Student: What is the target, and what is its site like?

Tutor: It is an RNA-binding S4 domain-containing protein from Alphaproteobacteria. The site spans helix, strand and loop, mixing hydrophobic and basic side chains. All structures and binding outcomes here are computed predictions, not assay results.

Student: The target sequence is: MSREPKPQETELSASKARLDKWLWQARFFKSRGLAQALCRSGLLRVNGTSITKPDAHVGAGDILSFPYGRSVRVVQVIALPTRRGPPAEARLLYRDLTEQPEP

The starting 86-residue minibinder is: ENEIDKEFDYLIEKAKKLGLSNLIINLIKQFRKFHEQFSEDAKIIIVMVVYDIVDKLAKGEISPKEGEKAFKKKKKFLKKELKGEQ

This is the structural model for those sequences.
């Protein structure tokens, strides 16, 4: 009798993550509390829809936008990590789609 | 060097160029003083809130009175959410 692989529920286990945790893991904020404040602020949009709930979730492919200083950052979620890694690893979690109007 | 102070300088100048009232400009200055007590990361969120309100005022999405209420509401919100980020 062989141990078969568990059913592939990769969509369930890897498809969504808490948005506040992801923002912290991607190093947009140094603390998860700051990421939670952003999520509750009404300033963040996921796929064009405003987010105000602290339990909001994101998956790979989702488009996030939020104000960041003088401009709006637009990023695409690429990966859902298992840990908060170093900055080089964090930069691999998203693709920056922000249009740069300044030279 | 305080890069967030530079953002508030920009916001105040933008508000003046947009013709926003002295009341609104003074509210922005109140947030500039308010942010000084927080960590640098928390200051970023505070300035983002101010950018959002100023943008809505500029687009006419909210009235000056609604803008005043928004500043008050968001300051209370930020005090709560950023507790411990000082």
């Amino acid at each position: 009798m062989s141990r078969e692989p568990k059913p592939q529920e990769t969509e369930l286990s890897a498809s969504k993550a808490r948005l506040d945790k992801w923002l912290w893991q991607a190093r947009f904020f140094k603390s998860r509390g700051l990421a939670q404040a952003l999520c509750r602020s009404g300033l963040l949009r996921v796929n064009g829809t405003s987010i105000t709930k602290p339990d909001a979730h994101v998956g790979a492919g989702d488009i996030l936008s939020f104000p960041y200083g003088r401009s709006v950052r637009v990023v695409q979620v690429i990966a859902l990590p298992t840990r908060r890694g170093p900055p080089a690893e964090a930069r691999l979690l998203y693709r920056d789609l922000t249009e740069q109007p300044e030279p | 060097e305080n890069e967030i102070d530079k953002e508030f300088d920009y916001l105040i100048e933008k508000a003046k160029k947009l013709g926003l009232s002295n009341l609104i400009i003074n509210l922005i200055k109140q947030f500039r003083k308010f942010h000084e007590q927080f960590s640098e990361d928390a200051k970023i969120i505070i300035v983002m809130v101010v950018y959002d309100i100023v943008d809505k005022l500029a687009k006419g999405e909210i009235s000056p009175k609604e803008g005043e209420k928004a500043f008050k509401k968001k300051k209370k919100f930020l005090k709560k959410e950023l507790k411990g980020e000082q």

What do the binder mutations E7R, D52N and L82E do?

Tutor: This candidate is far inferior by the score. Originally E7, in helix 1, forms a salt bridge with target R70, D52 rests on target L43, and L82 grazes the site. No reliable pose emerges, though arginine facing arginine suggests repulsion.

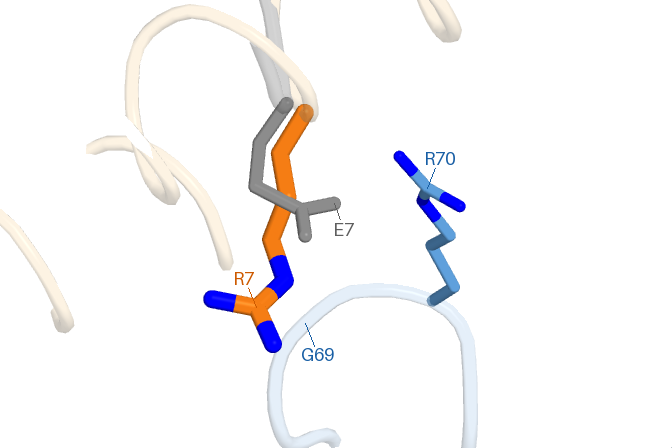
E7R overlaid on the earlier pose near target G69 and R70, with the old side chain gray, the new orange and the target blue. These views use one predicted model apiece and draw its polar contacts as dashes; the text follows the consensus of the predictions, so the two can differ.

Student: And K74Q, E81W and E85V?

Tutor: By the score, that is inferior to the start. In helix 4, K74 hydrogen-bonds to the backbone of target S41 and E81 pairs with target R40; loop residue E85 touches target L34. Losing those polar links may explain the uncertain docking.

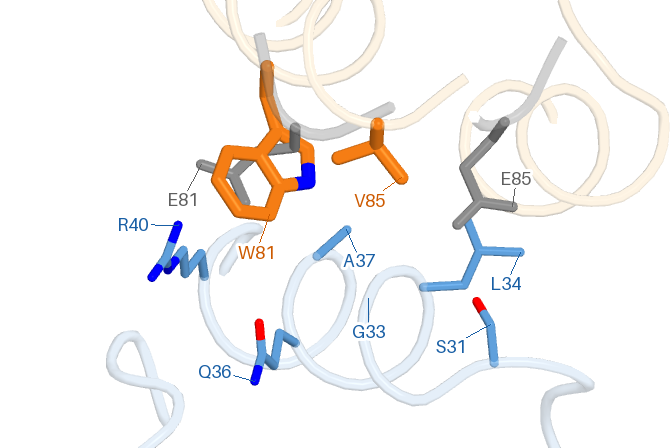
E81W and E85V near target L34, A37 and R40.

Student: What about Y10E, D52M and F77E?

Tutor: Also inferior, with no dependable pose. Y10 lies against target R70, and F77 against target R40 and S41. Glutamates might complement those arginines but probably cannot replace the rings' packing; D52M may also contribute.

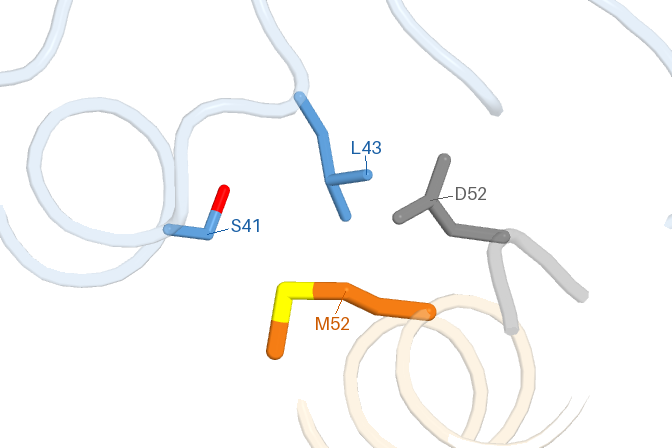
D52M beside target S41 and L43.

Student: How do K6Y, A42Y, D52V and E85Q fare?

Tutor: About level by the score, so the start remains the current lead. Y42 gains a hydrogen bond to target R40, and V52 reaches target P67 besides L43. But Y6 and Q85 make no lasting contact and I45 leaves target F29, so gains and losses may cancel.

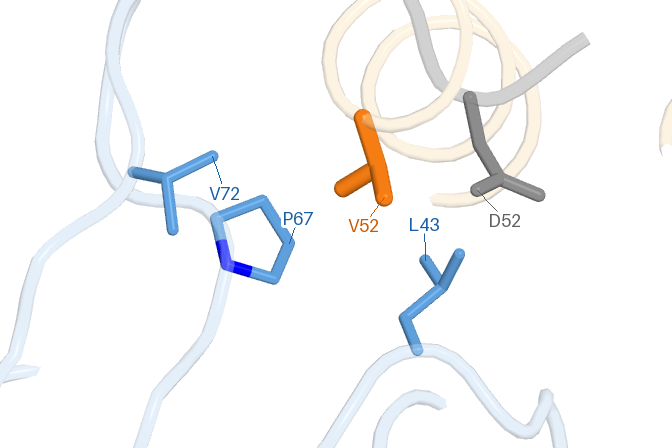
D52V with target L43, P67 and V72.

Student: And K74R with K80R?

Tutor: Superior by the score, making this the current lead. R74 keeps the backbone hydrogen bond to target S41 and adds packing there. Position 80 has no stable contact either way, so R74 is the likelier contributor, though neither is isolated.

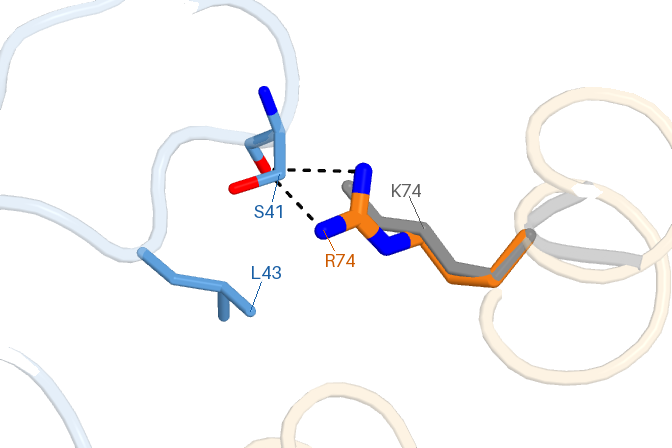
K74R near target S41 and L43.

Student: What does D41L do alone?

Tutor: It is far inferior, and cannot be placed reliably. D41, in helix 3, sits against target K30 and L34. Leucine is similar in size, so the carboxylate probably matters beside that lysine.

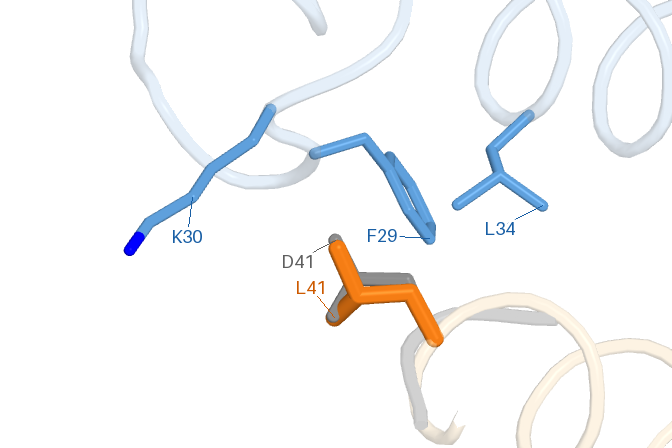
D41L with target F29, K30 and L34.

Student: And Y10H, I45L, R74M and E81S?

Tutor: That candidate is inferior by the score. H10 still meets target R70, and L45 trades target F29 for A37 and L38. However, M74 loses the hydrogen bond to target S41 and S81 the salt bridge to target R40, the likely costs.

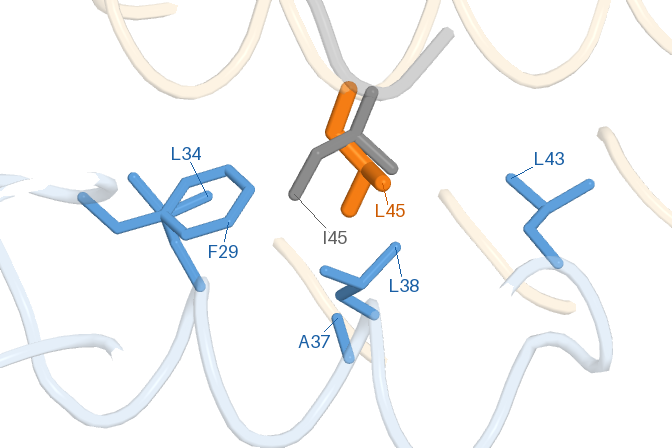
I45L among target F29, A37 and L38.

Student: What about K14Y with F77Q?

Tutor: Far inferior, without a trustworthy pose. K14 has no persistent target contact, so suspicion falls on removing the F77 ring from target R40 and S41.

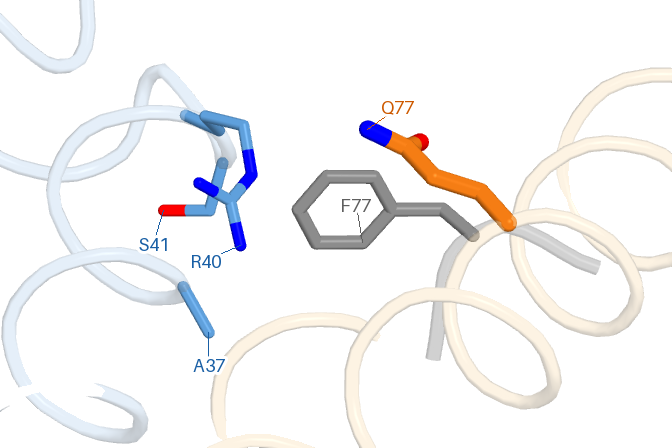
F77Q near target A37, R40 and S41.

Student: How do E3Y, S39N, I45L and E85Y fare?

Tutor: They are superior by the score, and all carry forward. Y85 keeps the contact with target L34 and adds packing and a hydrogen bond at target S31. L45 moves from target F29 to L38, N39 now brushes target L34, and Y3 has no steady partner. The tyrosine at 85 plausibly helps by offering both ring and hydroxyl, but the credit belongs to the set.

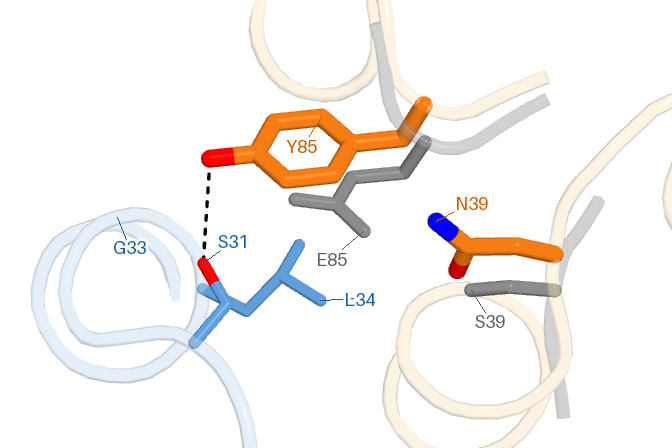
E85Y and S39N with target S31, G33 and L34.

Student: And D41W, R74N and E81Y?

Tutor: By the score, far inferior. In the current lead, D41 and R74 hydrogen-bond to the target backbone at K30 and S41, and E81 pairs with target R40. Replacing all three anchors plausibly explains why no convincing pose remains.

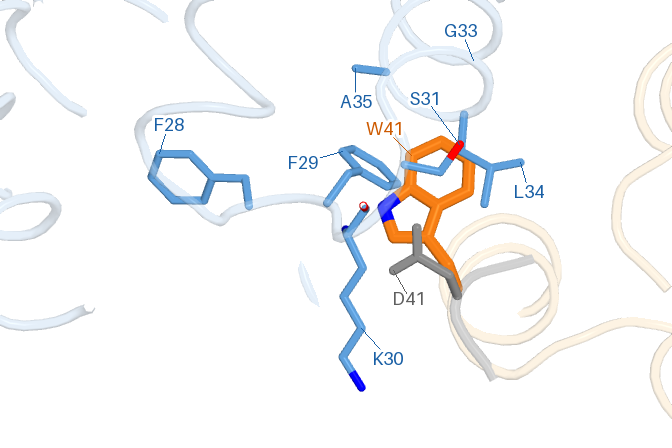
D41W overlaid on the earlier pose near target F29, K30 and L34.

Student: What about Y10F, D41R and F77R?

Tutor: Far inferior too, with placement uncertain. Y10F removes just a hydroxyl near target R70, but the arginines would bring positive charge toward target K30 and R40, probably compounding the loss of the aspartate and the ring.

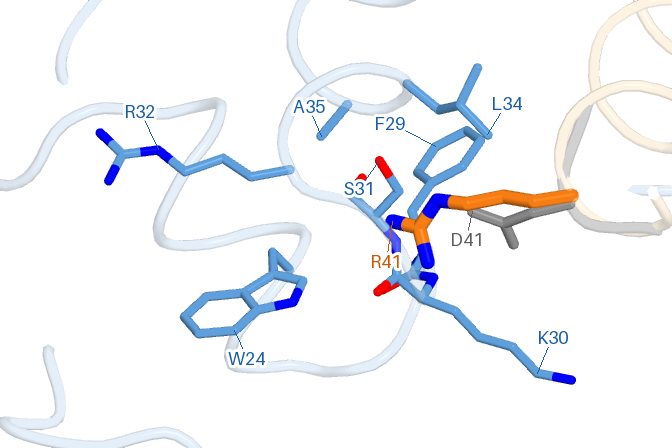
D41R overlaid on the earlier pose near target K30, S31 and R32.

Student: And E7S, V47L and Y51F?

Tutor: This candidate is superior by the score and becomes the current lead. S7 gives up the salt bridge to target R70 and settles against target G69, as L47 and Y3 now do. In helix 3, Y51 touches target G69 and R70, whereas F51 covers target P67, R70, S71 and V72. Broader packing around this loop seems to outweigh the lost charge pair.

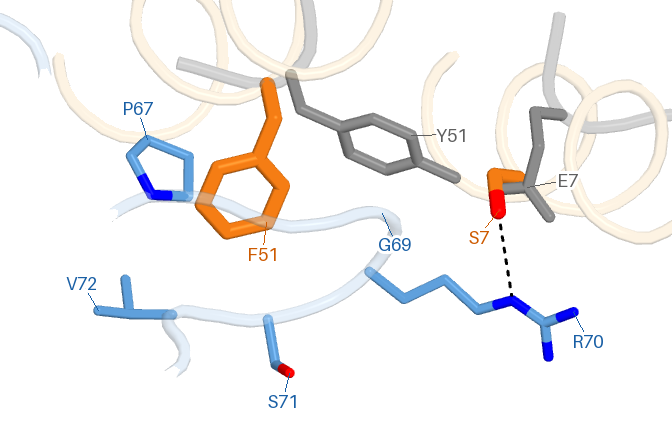
Y51F and E7S with target P67, G69, R70 and V72.

Student: What does E81D do?

Tutor: It is far inferior, with no clear pose. E81 rests on target A37 and forms the salt bridge with target R40. Aspartate keeps the charge but is one carbon shorter, suggesting that reach matters.

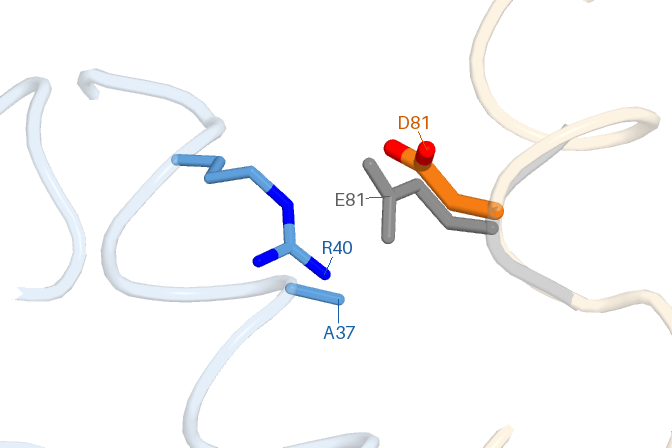
E81D overlaid on the earlier pose near target A37 and R40.

Student: And I44M?

Tutor: Superior by the score, so it is kept. Both side chains lie against target Y68, while the binder's M48 loses its contact with target F66. Flexible methionine may fit more comfortably, but the contacts do not explain the gain.

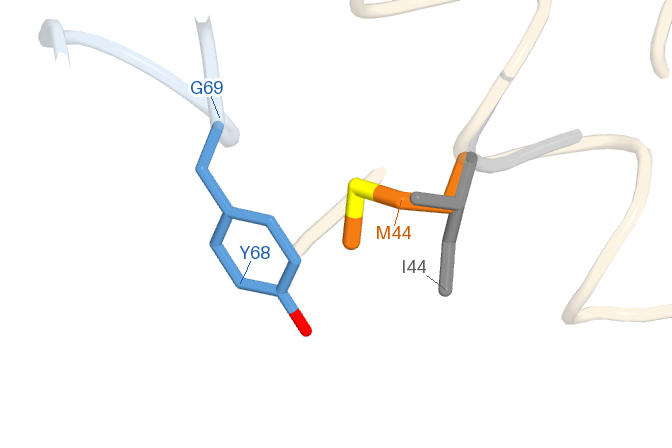
I44M beside target Y68 and G69.

Student: How do S7E, Y10Q, D41V and F51T fare?

Tutor: The result is far inferior, and its docking is unresolved. S7, Y10 and F51 all touch target R70, while D41 hydrogen-bonds to the backbone of target K30 and S31. Valine's side chain cannot make those bonds, and two rings disappear, so several losses probably combine.

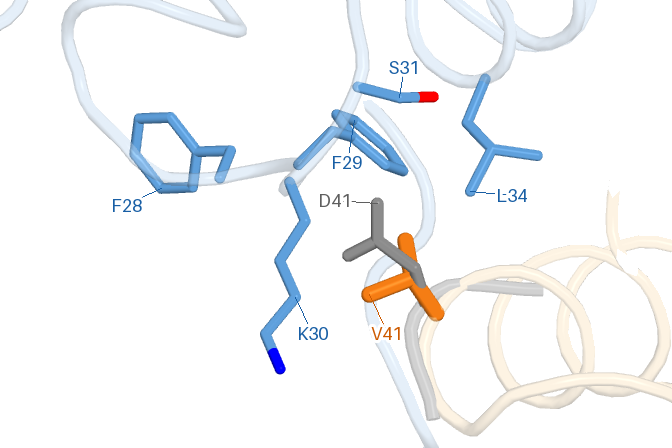
D41V near target K30, S31 and L34.

Student: And F51S with D52I?

Tutor: Far inferior by the score. I52 adds target P67 to its L43 contact, and M48 gains target L38. But S51 only skims target G69 and R70, and the additions apparently cannot replace the broad coverage of F51.

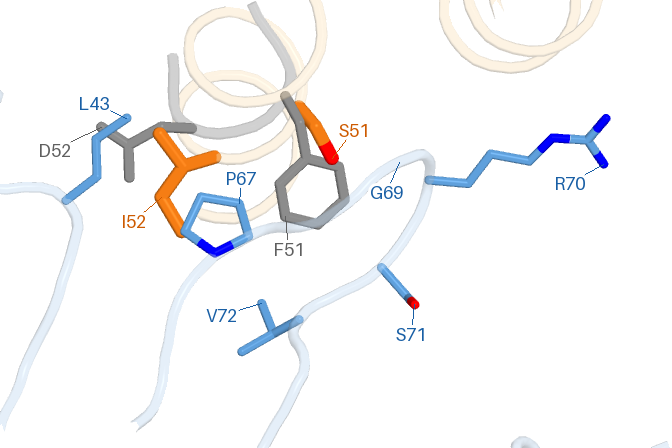
F51S and D52I with target L43, P67, R70 and V72.

Student: Which design is best overall?

Tutor: The one carrying E3Y, E7S, S39N, I44M, I45L, V47L, Y51F, K74R, K80R and E85Y. It is far superior to the start by the score, with a confidently predicted interface.

Its sequence is: ENYIDKSFDYLIEKAKKLGLSNLIINLIKQFRKFHEQFNEDAKMLILMVVFDIVDKLAKGEISPKEGEKAFKKRKKFLKRELKGYQ

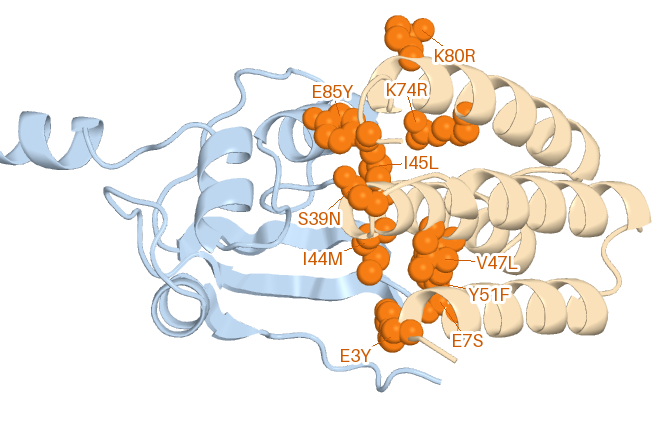
The final complex, with the target pale blue, the binder pale orange and side chains that differ from the start as orange spheres.

Student: So what does this target want from a binder?

Tutor: The predictions favor a hydrophobic face on helix 3, flanked by polar anchors. Binder M44, L45, L47, M48 and F51 cover target F29, L38 and the stretch from P67 to V72, while Y3, a small S7 and Y10 gather around target R70. The favored anchors are aspartate at 41 for the backbone of target K30 and S31, arginine at 74 for that of target S41, and glutamate at 81 for target R40. Rings suit 77, against target R40 and S41, and 85, against target S31 and L34.

Single mutations argue most clearly against leucine at 41 and a shorter acid at 81. Combined mutations also caution against other replacements at those positions, small or polar residues in place of F51 or F77, and positive charge facing target K30, R40 or R70.